Student: The target is a putative zinc-finger domain-containing protein from Pasteurellaceae.

Target sequence: MLNCKETTELISLSCEQKLNFKQQLQLKLHLMICPRCRGFARNAQKVDKLMKAFSSRTESSTLE

Starting minibinder sequence: HLLVKMPLAILKLILSAVWALASLLSPSERKSIEKDIARLKKEVDKAESVKDIDKITRKIDRMLSKYDKDAMKEGMRHFKRFMRKYEKWKKANN

Predicted starting complex, target first:
């Protein structure tokens, strides 16, 4: 089973590329038992999503 | 103000992700980084300009460099990705 350091490395990697099945399973198992790593995963995914939106913001000039 | 809302939101999320990494630090370093993070989040909430963002980003870089590099590695990775997009955005909007 992964430790917290390895898990955070996998979470960051998942933002950049697709994880293989073994990596996904190892990640899922650790996240089931570690609230801090779950928090890191949630926040890292939100960062990645917003950075993609940030890059395309000027093309999407929407008024509210 | 509206122009800078997106990069400020991203910075706040990065600080929250770094807070989660604090568990990899010693207890004394954990208390210290948690105080640094809280202070920086308040600065993000008050920020209104690109100059404010520039100051905050320099402080975040310093904070991440002050603590154990292995523990902060993934936080620094996300922060550096943000900095590259932010600097490109600044050039496009100046």
């Amino acid at each position: 089973m992964l430790n917290c350091k390895e898990t955070t490395e996998l979470i960051s990697l998942s933002c950049e590329q697709k994880l293989n099945f073994k990596q996904q399973l190892q990640l899922k198992l650790h996240l089931m038992i570690c609230p801090r790593c779950r928090g890191f995963a949630r926040n890292a995914q939100k960062v990645d999503k917003l950075m993609k939106a940030f890059s395309s913001r000027t093309e999407s000039s929407t008024l509210e | 103000h509206l122009l800078v809302k997106m990069p400020l939101a991203i910075l706040k999320l990065i600080l929250s992700a770094v807070w989660a990494l604090a568990s990899l630090l010693s207890p004394s370093e954990r208390k210290s980084i948690e105080k640094d993070i809280a202070r920086l989040k308040k600065e993000v909430d008050k920020a209104e300009s690109v100059k404010d963002i520039d100051k905050i980003t320099r402080k975040i870089d310093r904070m991440l460099s002050k603590y154990d590099k292995d523990a902060m590695k993934e936080g620094m990775r996300h922060f550096k990705r943000f900095m590259r997009k932010y600097e490109k955005w600044k050039k496009a909007n100046n």

All structures and outcomes here are computed predictions, untested by experiment.

Does L2I+R30M make the predicted association with the target less stable?

Tutor: No, predicted stability is about the same, so the starting design remains the current lead. Binder position 2 has no lasting contact as leucine or isoleucine. Arg30 only grazes target Arg36, so little is lost when methionine fails to engage the target.

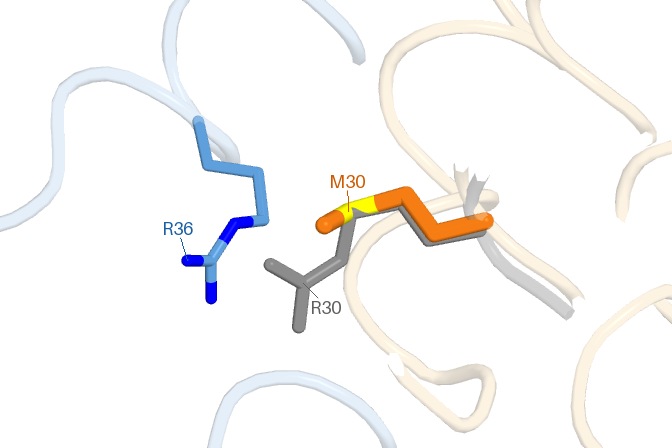
R30M near target Arg36, with the old side chain gray, the new one orange and the target residue blue. Only one of the repeated predictions is pictured each time, with dashes for its possible hydrogen bonds; some don't hold up in repeat predictions, and the text doesn't count them.

Student: How would you characterise the impact of L3K+L21A on the bound state?

Tutor: The modelled bound state is destabilised. Binder Leu21 rests against target Thr8 and Phe40, while alanine reaches only Phe40. Position 3 has no steady contact either way, so the shorter side chain at 21 is the likelier cause.

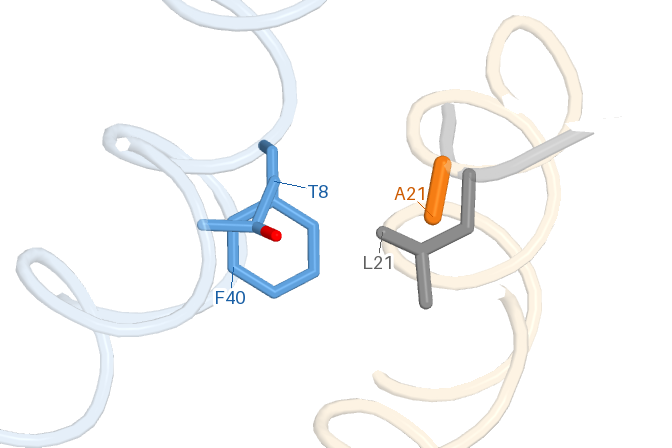
L21A beside target Thr8 and Phe40.

Student: Can the L21I+A22I+E74D variant out-bind the current lead?

Tutor: No, it is predicted to fall far short. In the lead, binder Leu21 meets target Thr8 and Phe40, Glu74 hydrogen-bonds to target Ser12, and Ala22 has no regular partner. The variant cannot be placed reliably on the target, so its contacts cannot tell us which mutation is responsible.

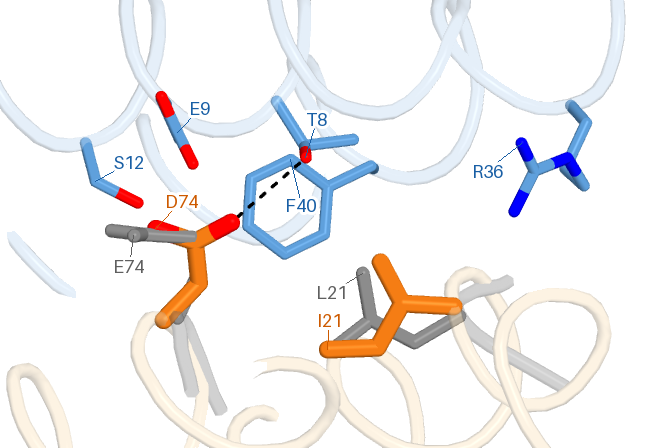
E74D and L21I with target Thr8, Glu9, Ser12 and Phe40.

Student: Could A17L+H78F+K85L weaken the interaction?

Tutor: Unlikely; it is predicted to strengthen it, and this variant becomes the current lead. Binder Ala17 touched only target Phe40, whereas leucine also reaches Asn43, Ala44 and Val47. Phe78 trades histidine's hydrogen bond to target Ser12 for packing against Ser12, Cys15, Ala44 and Val47. Leu85 likewise gives up a hydrogen bond to target Ser55 but lies against Met51, Phe54 and Ser55. Burying more nonpolar surface probably helps, though no single mutation can take the credit.

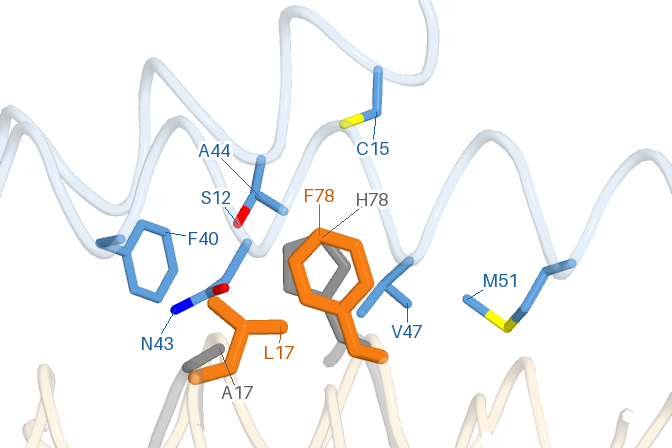
H78F and A17L among target Ser12, Cys15, Phe40, Asn43, Ala44 and Val47.

Student: Which way does predicted affinity move with P7L+S23G+F78Q?

Tutor: Downward. Binder Gln78 only skims the patch that phenylalanine covered, and Gly23 loses most of serine's contact with target Arg36. Position 7 touches target Phe54 as either proline or leucine. Lost packing is a plausible cause.

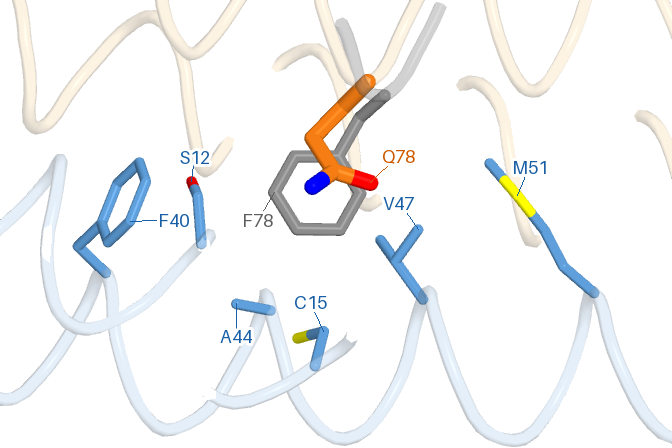
F78Q with target Ser12, Cys15, Ala44 and Val47.

Student: Does L13D+F78Y make the association less stable?

Tutor: Yes, it is predicted to be less stable. Binder Asp13 forms a salt bridge with target Lys46 but loses leucine's contact with Val47. Tyr78 adds a hydroxyl and no longer reaches target Cys15. Both bring polar groups to a largely nonpolar surface, which may cost more than the salt bridge repays.

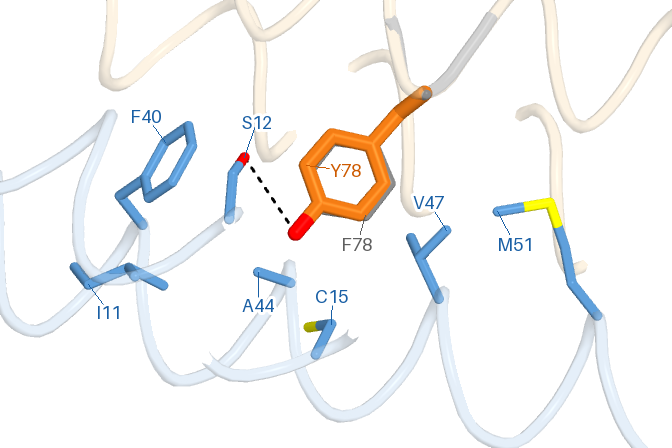
F78Y with target Ser12, Cys15, Ala44 and Val47.

Student: What does F78Q alone do to the bound state?

Tutor: The predicted bound state is greatly destabilised. Glutamine merely brushes target Ser12, Val47 and Met51, which suggests the binder needs the ring to fill this site. The drop was smaller alongside P7L+S23G, so those mutations may have partly compensated.

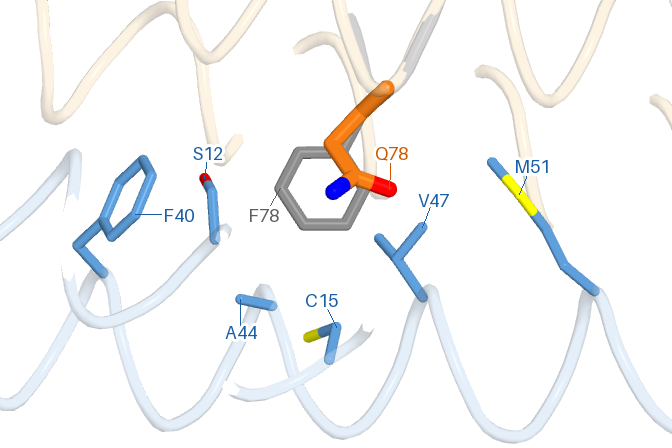
F78Q with target Ser12, Val47 and Met51.

Student: Can the A20Q variant out-bind the current lead?

Tutor: Yes, it is predicted to, and it becomes the current lead. Binder Ala20 touched only target Phe40. Glutamine keeps that contact, adds target Gly39, and hydrogen-bonds to both their backbones and to Asn43. A polar side chain seems to pay here because it has partners within reach.

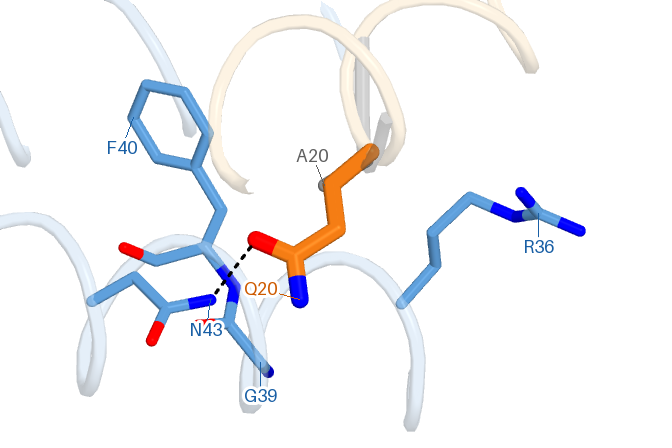
A20Q beside target Gly39, Phe40 and Asn43.

Student: Could P7I+L24I weaken the interaction?

Tutor: Unlikely; it is expected to stay similar, and the lead is unchanged. Binder position 7 still touches target Phe54. Position 24 keeps target Cys4 and exchanges Lys5 for Arg36 and Cys37. Contacts gained and lost elsewhere appear to cancel.

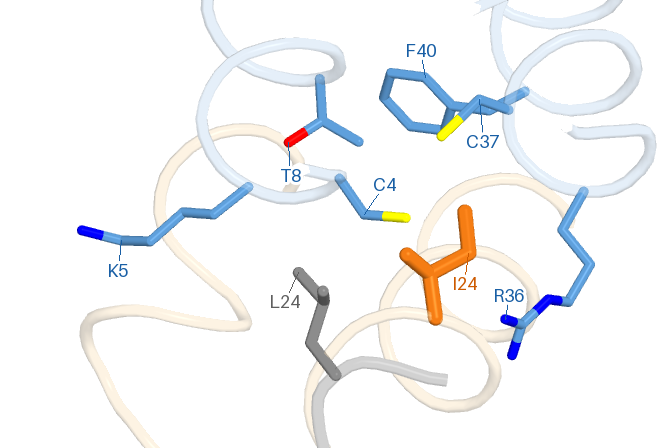
L24I among target Cys4, Lys5, Arg36 and Cys37.

Student: Which way does predicted affinity move with L17R+K88E?

Tutor: Sharply downward. Binder Arg17 finds hydrogen bonds to target Ser12 and the Phe40 backbone, but it loses Val47 and puts a charge where leucine fitted. Glu88 forfeits lysine's salt bridge with target Glu59, and binder Gln20 loses hydrogen bonds too. Any of these could contribute.

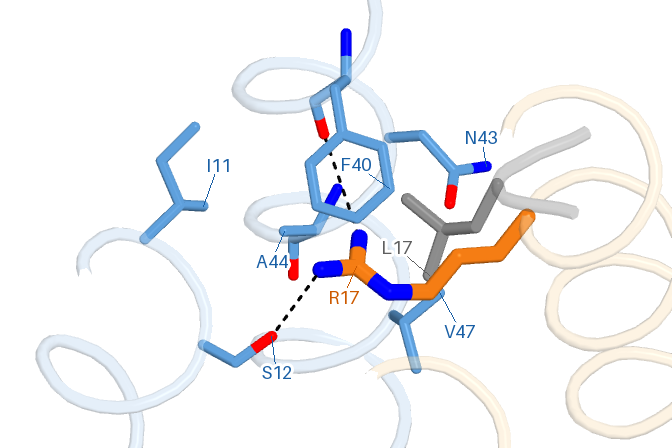
L17R with target Ser12, Phe40, Asn43, Ala44 and Val47.

Student: Does P7E+I10Q+E74R make the association less stable?

Tutor: Yes, far less stable in the prediction. Binder Ile10 lay against target Leu50, Met51 and Phe54. Glutamine loses Phe54, and the binder's Glu7 sets a charge against that ring. Arg74 removes a like-charge pairing with target Glu9 and hydrogen-bonds to Thr8 and the Lys5 backbone instead of Ser12. Polar groups on the hydrophobic patch may outweigh any benefit from that.

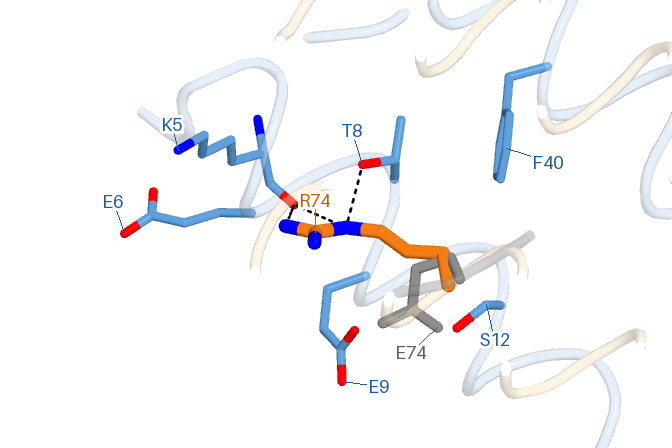
E74R with target Lys5, Thr8, Glu9 and Ser12.

Student: How does L3M affect the bound state?

Tutor: The modelled bound state is essentially unaltered, so the lead keeps Leu3. Neither side chain makes a lasting contact with the target.

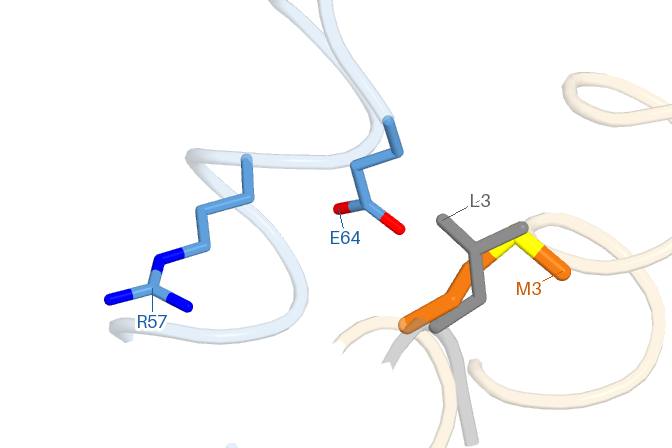
L3M with target Arg57 and Glu64.

Student: Can the K69P variant out-bind the current lead?

Tutor: No, the prediction is a tie, and the lead keeps Lys69. Neither residue engages the target. Proline often disrupts helices, but no penalty is apparent at this spot in the binder's fourth helix.

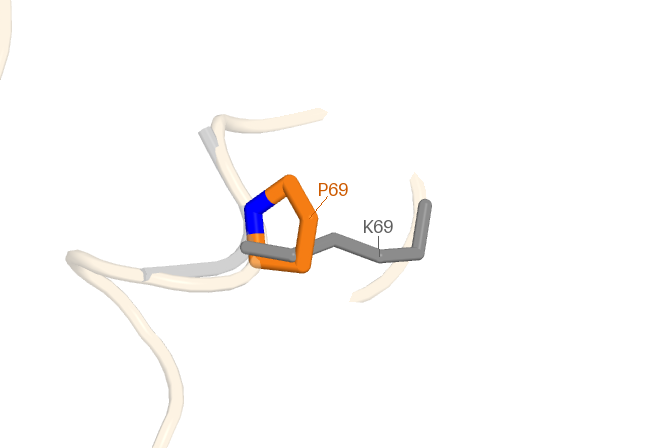
K69P, with no target residue near enough to draw.

Student: Could S23P+L24F weaken the interaction?

Tutor: Unlikely; it is expected to strengthen it, and both mutations join the current lead. Binder Pro23 touches target Arg36 as serine did, while Phe24 keeps target Cys4 and Lys5 and adds Thr8. The backbone of binder Asp70 gains a hydrogen bond to target Lys5, though Gln20 loses its bond to target Phe40. The ring's wider coverage may help, as may proline's rigidity, but the two are not separated here.

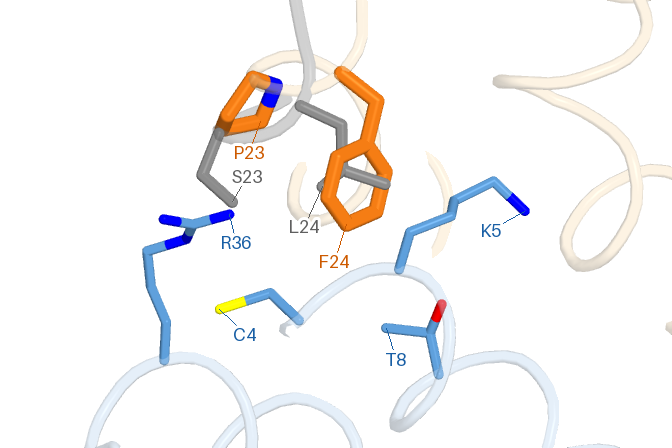
L24F and S23P with target Cys4, Lys5, Thr8 and Arg36.

Student: Which way does predicted affinity move with F24W+K88M?

Tutor: Downward. Binder Trp24 reaches the same residues as phenylalanine, while nearby Leu21 loses target Thr8. Met88 cannot form lysine's salt bridge with target Glu59 and hardly meets Thr58. Crowding, the lost charge pair, or both could be responsible.

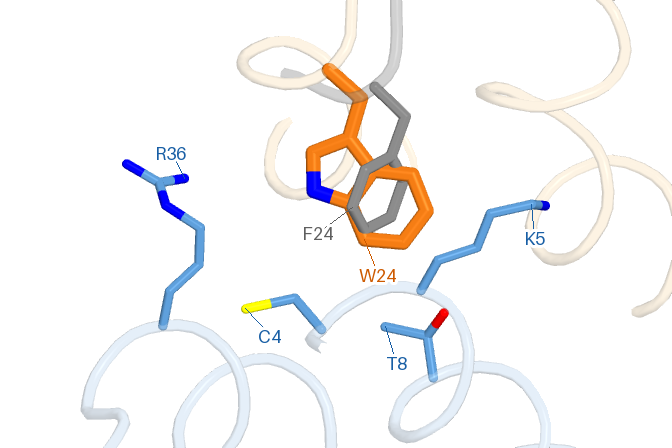
F24W beside target Cys4, Lys5 and Thr8.

Student: Does L17M+F24H+R81K make the association less stable?

Tutor: Yes, computed stability falls. Binder Met17 keeps leucine's partners, but His24 retains only target Lys5, and Lys81 lacks arginine's salt bridge with target Asp48. The bridge from binder Arg77 to target Glu16 also goes. The contacts point more to positions 24 and 81 than to 17.

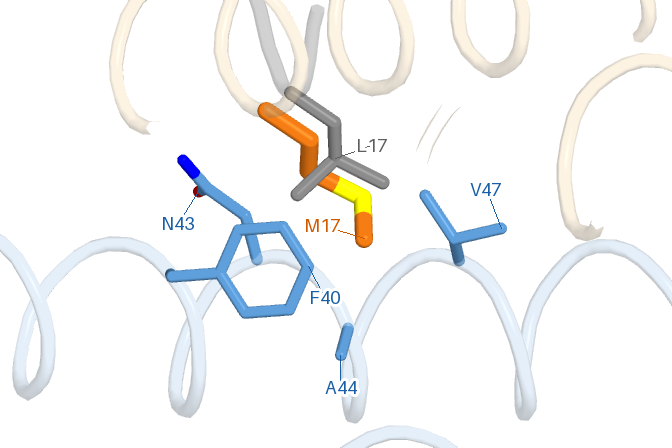
L17M with target Phe40, Asn43, Ala44 and Val47.

Student: How would you characterise the impact of S16H+L21F on the bound state?

Tutor: The predicted bound state is strongly destabilised. Binder position 16 only grazes target Asn43 either way, and Phe21 meets target Thr8 and Phe40 as leucine did. Binder Phe24 loses target Thr8, and Gln20 its hydrogen bond to target Gly39. The larger ring may displace its neighbours, but the contacts don't fully explain so large a drop.

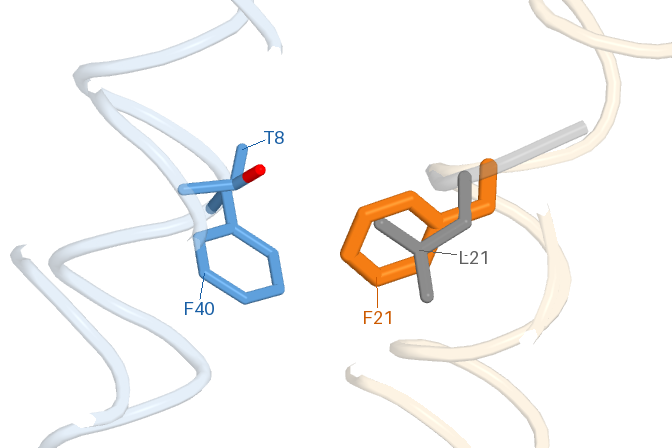
L21F beside target Thr8 and Phe40.

Student: Can the Q20W+F78G variant out-bind the current lead?

Tutor: No, it is predicted to fall short. Binder Trp20 spreads over target Arg36, Gly39, Phe40 and Asn43 but lacks glutamine's hydrogen bonds. Gly78 leaves only a faint contact with target Met51 where the ring sat. That gap probably hurts, and tryptophan's own effect remains unknown.

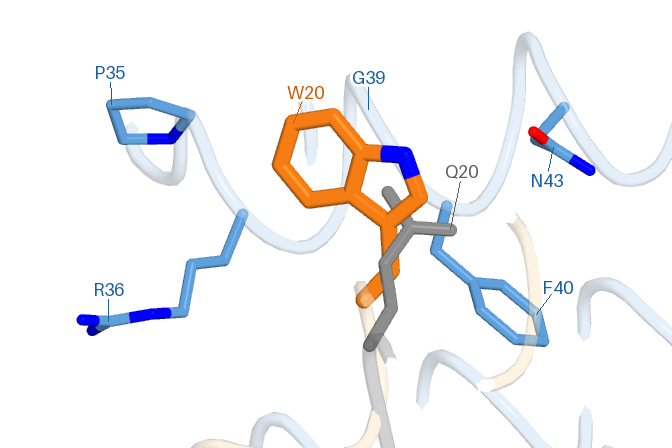
Q20W with target Arg36, Gly39, Phe40 and Asn43.

Student: Which design comes out best overall?

Tutor: The one carrying A17L+A20Q+S23P+L24F+H78F+K85L. It is predicted to bind far better than the starting design, with a confidently modelled interface.

Final sequence: HLLVKMPLAILKLILSLVWQLAPFLSPSERKSIEKDIARLKKEVDKAESVKDIDKITRKIDRMLSKYDKDAMKEGMRFFKRFMRLYEKWKKANN

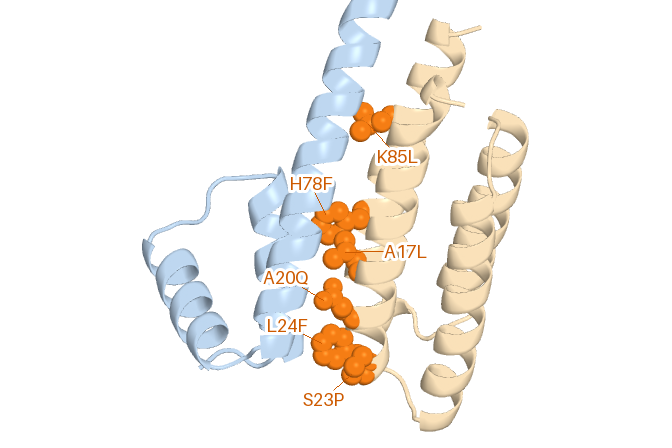
The final complex, with the target pale blue, the binder pale orange and side chains that differ from the start as orange spheres.

Student: What does this target want from a binder?

Tutor: The predictions favor a hydrophobic face built from the binder's first and fourth helices. Phe78 has the clearest support, covering target Ser12, Cys15, Ala44, Val47 and Met51. Combined mutations also point to binder Leu17 against target Phe40 and Val47, and to binder Ile10 and Leu85 against target Met51 and Phe54. Around target Thr8, they favor leucine at binder position 21 and phenylalanine at 24.

Polar residues are favored where they have partners. Binder Gln20, which reaches target Gly39 and Asn43, helps on its own. The salt bridges from binder Arg81 to target Asp48 and from binder Lys88 to target Glu59 look worth keeping.

The predictions argue against glutamine at 78 and, less directly, tyrosine or glycine there, polar or charged residues at 10, 13 and 17, and reshaping Leu21. Changes at positions with little target contact offer no predicted gain.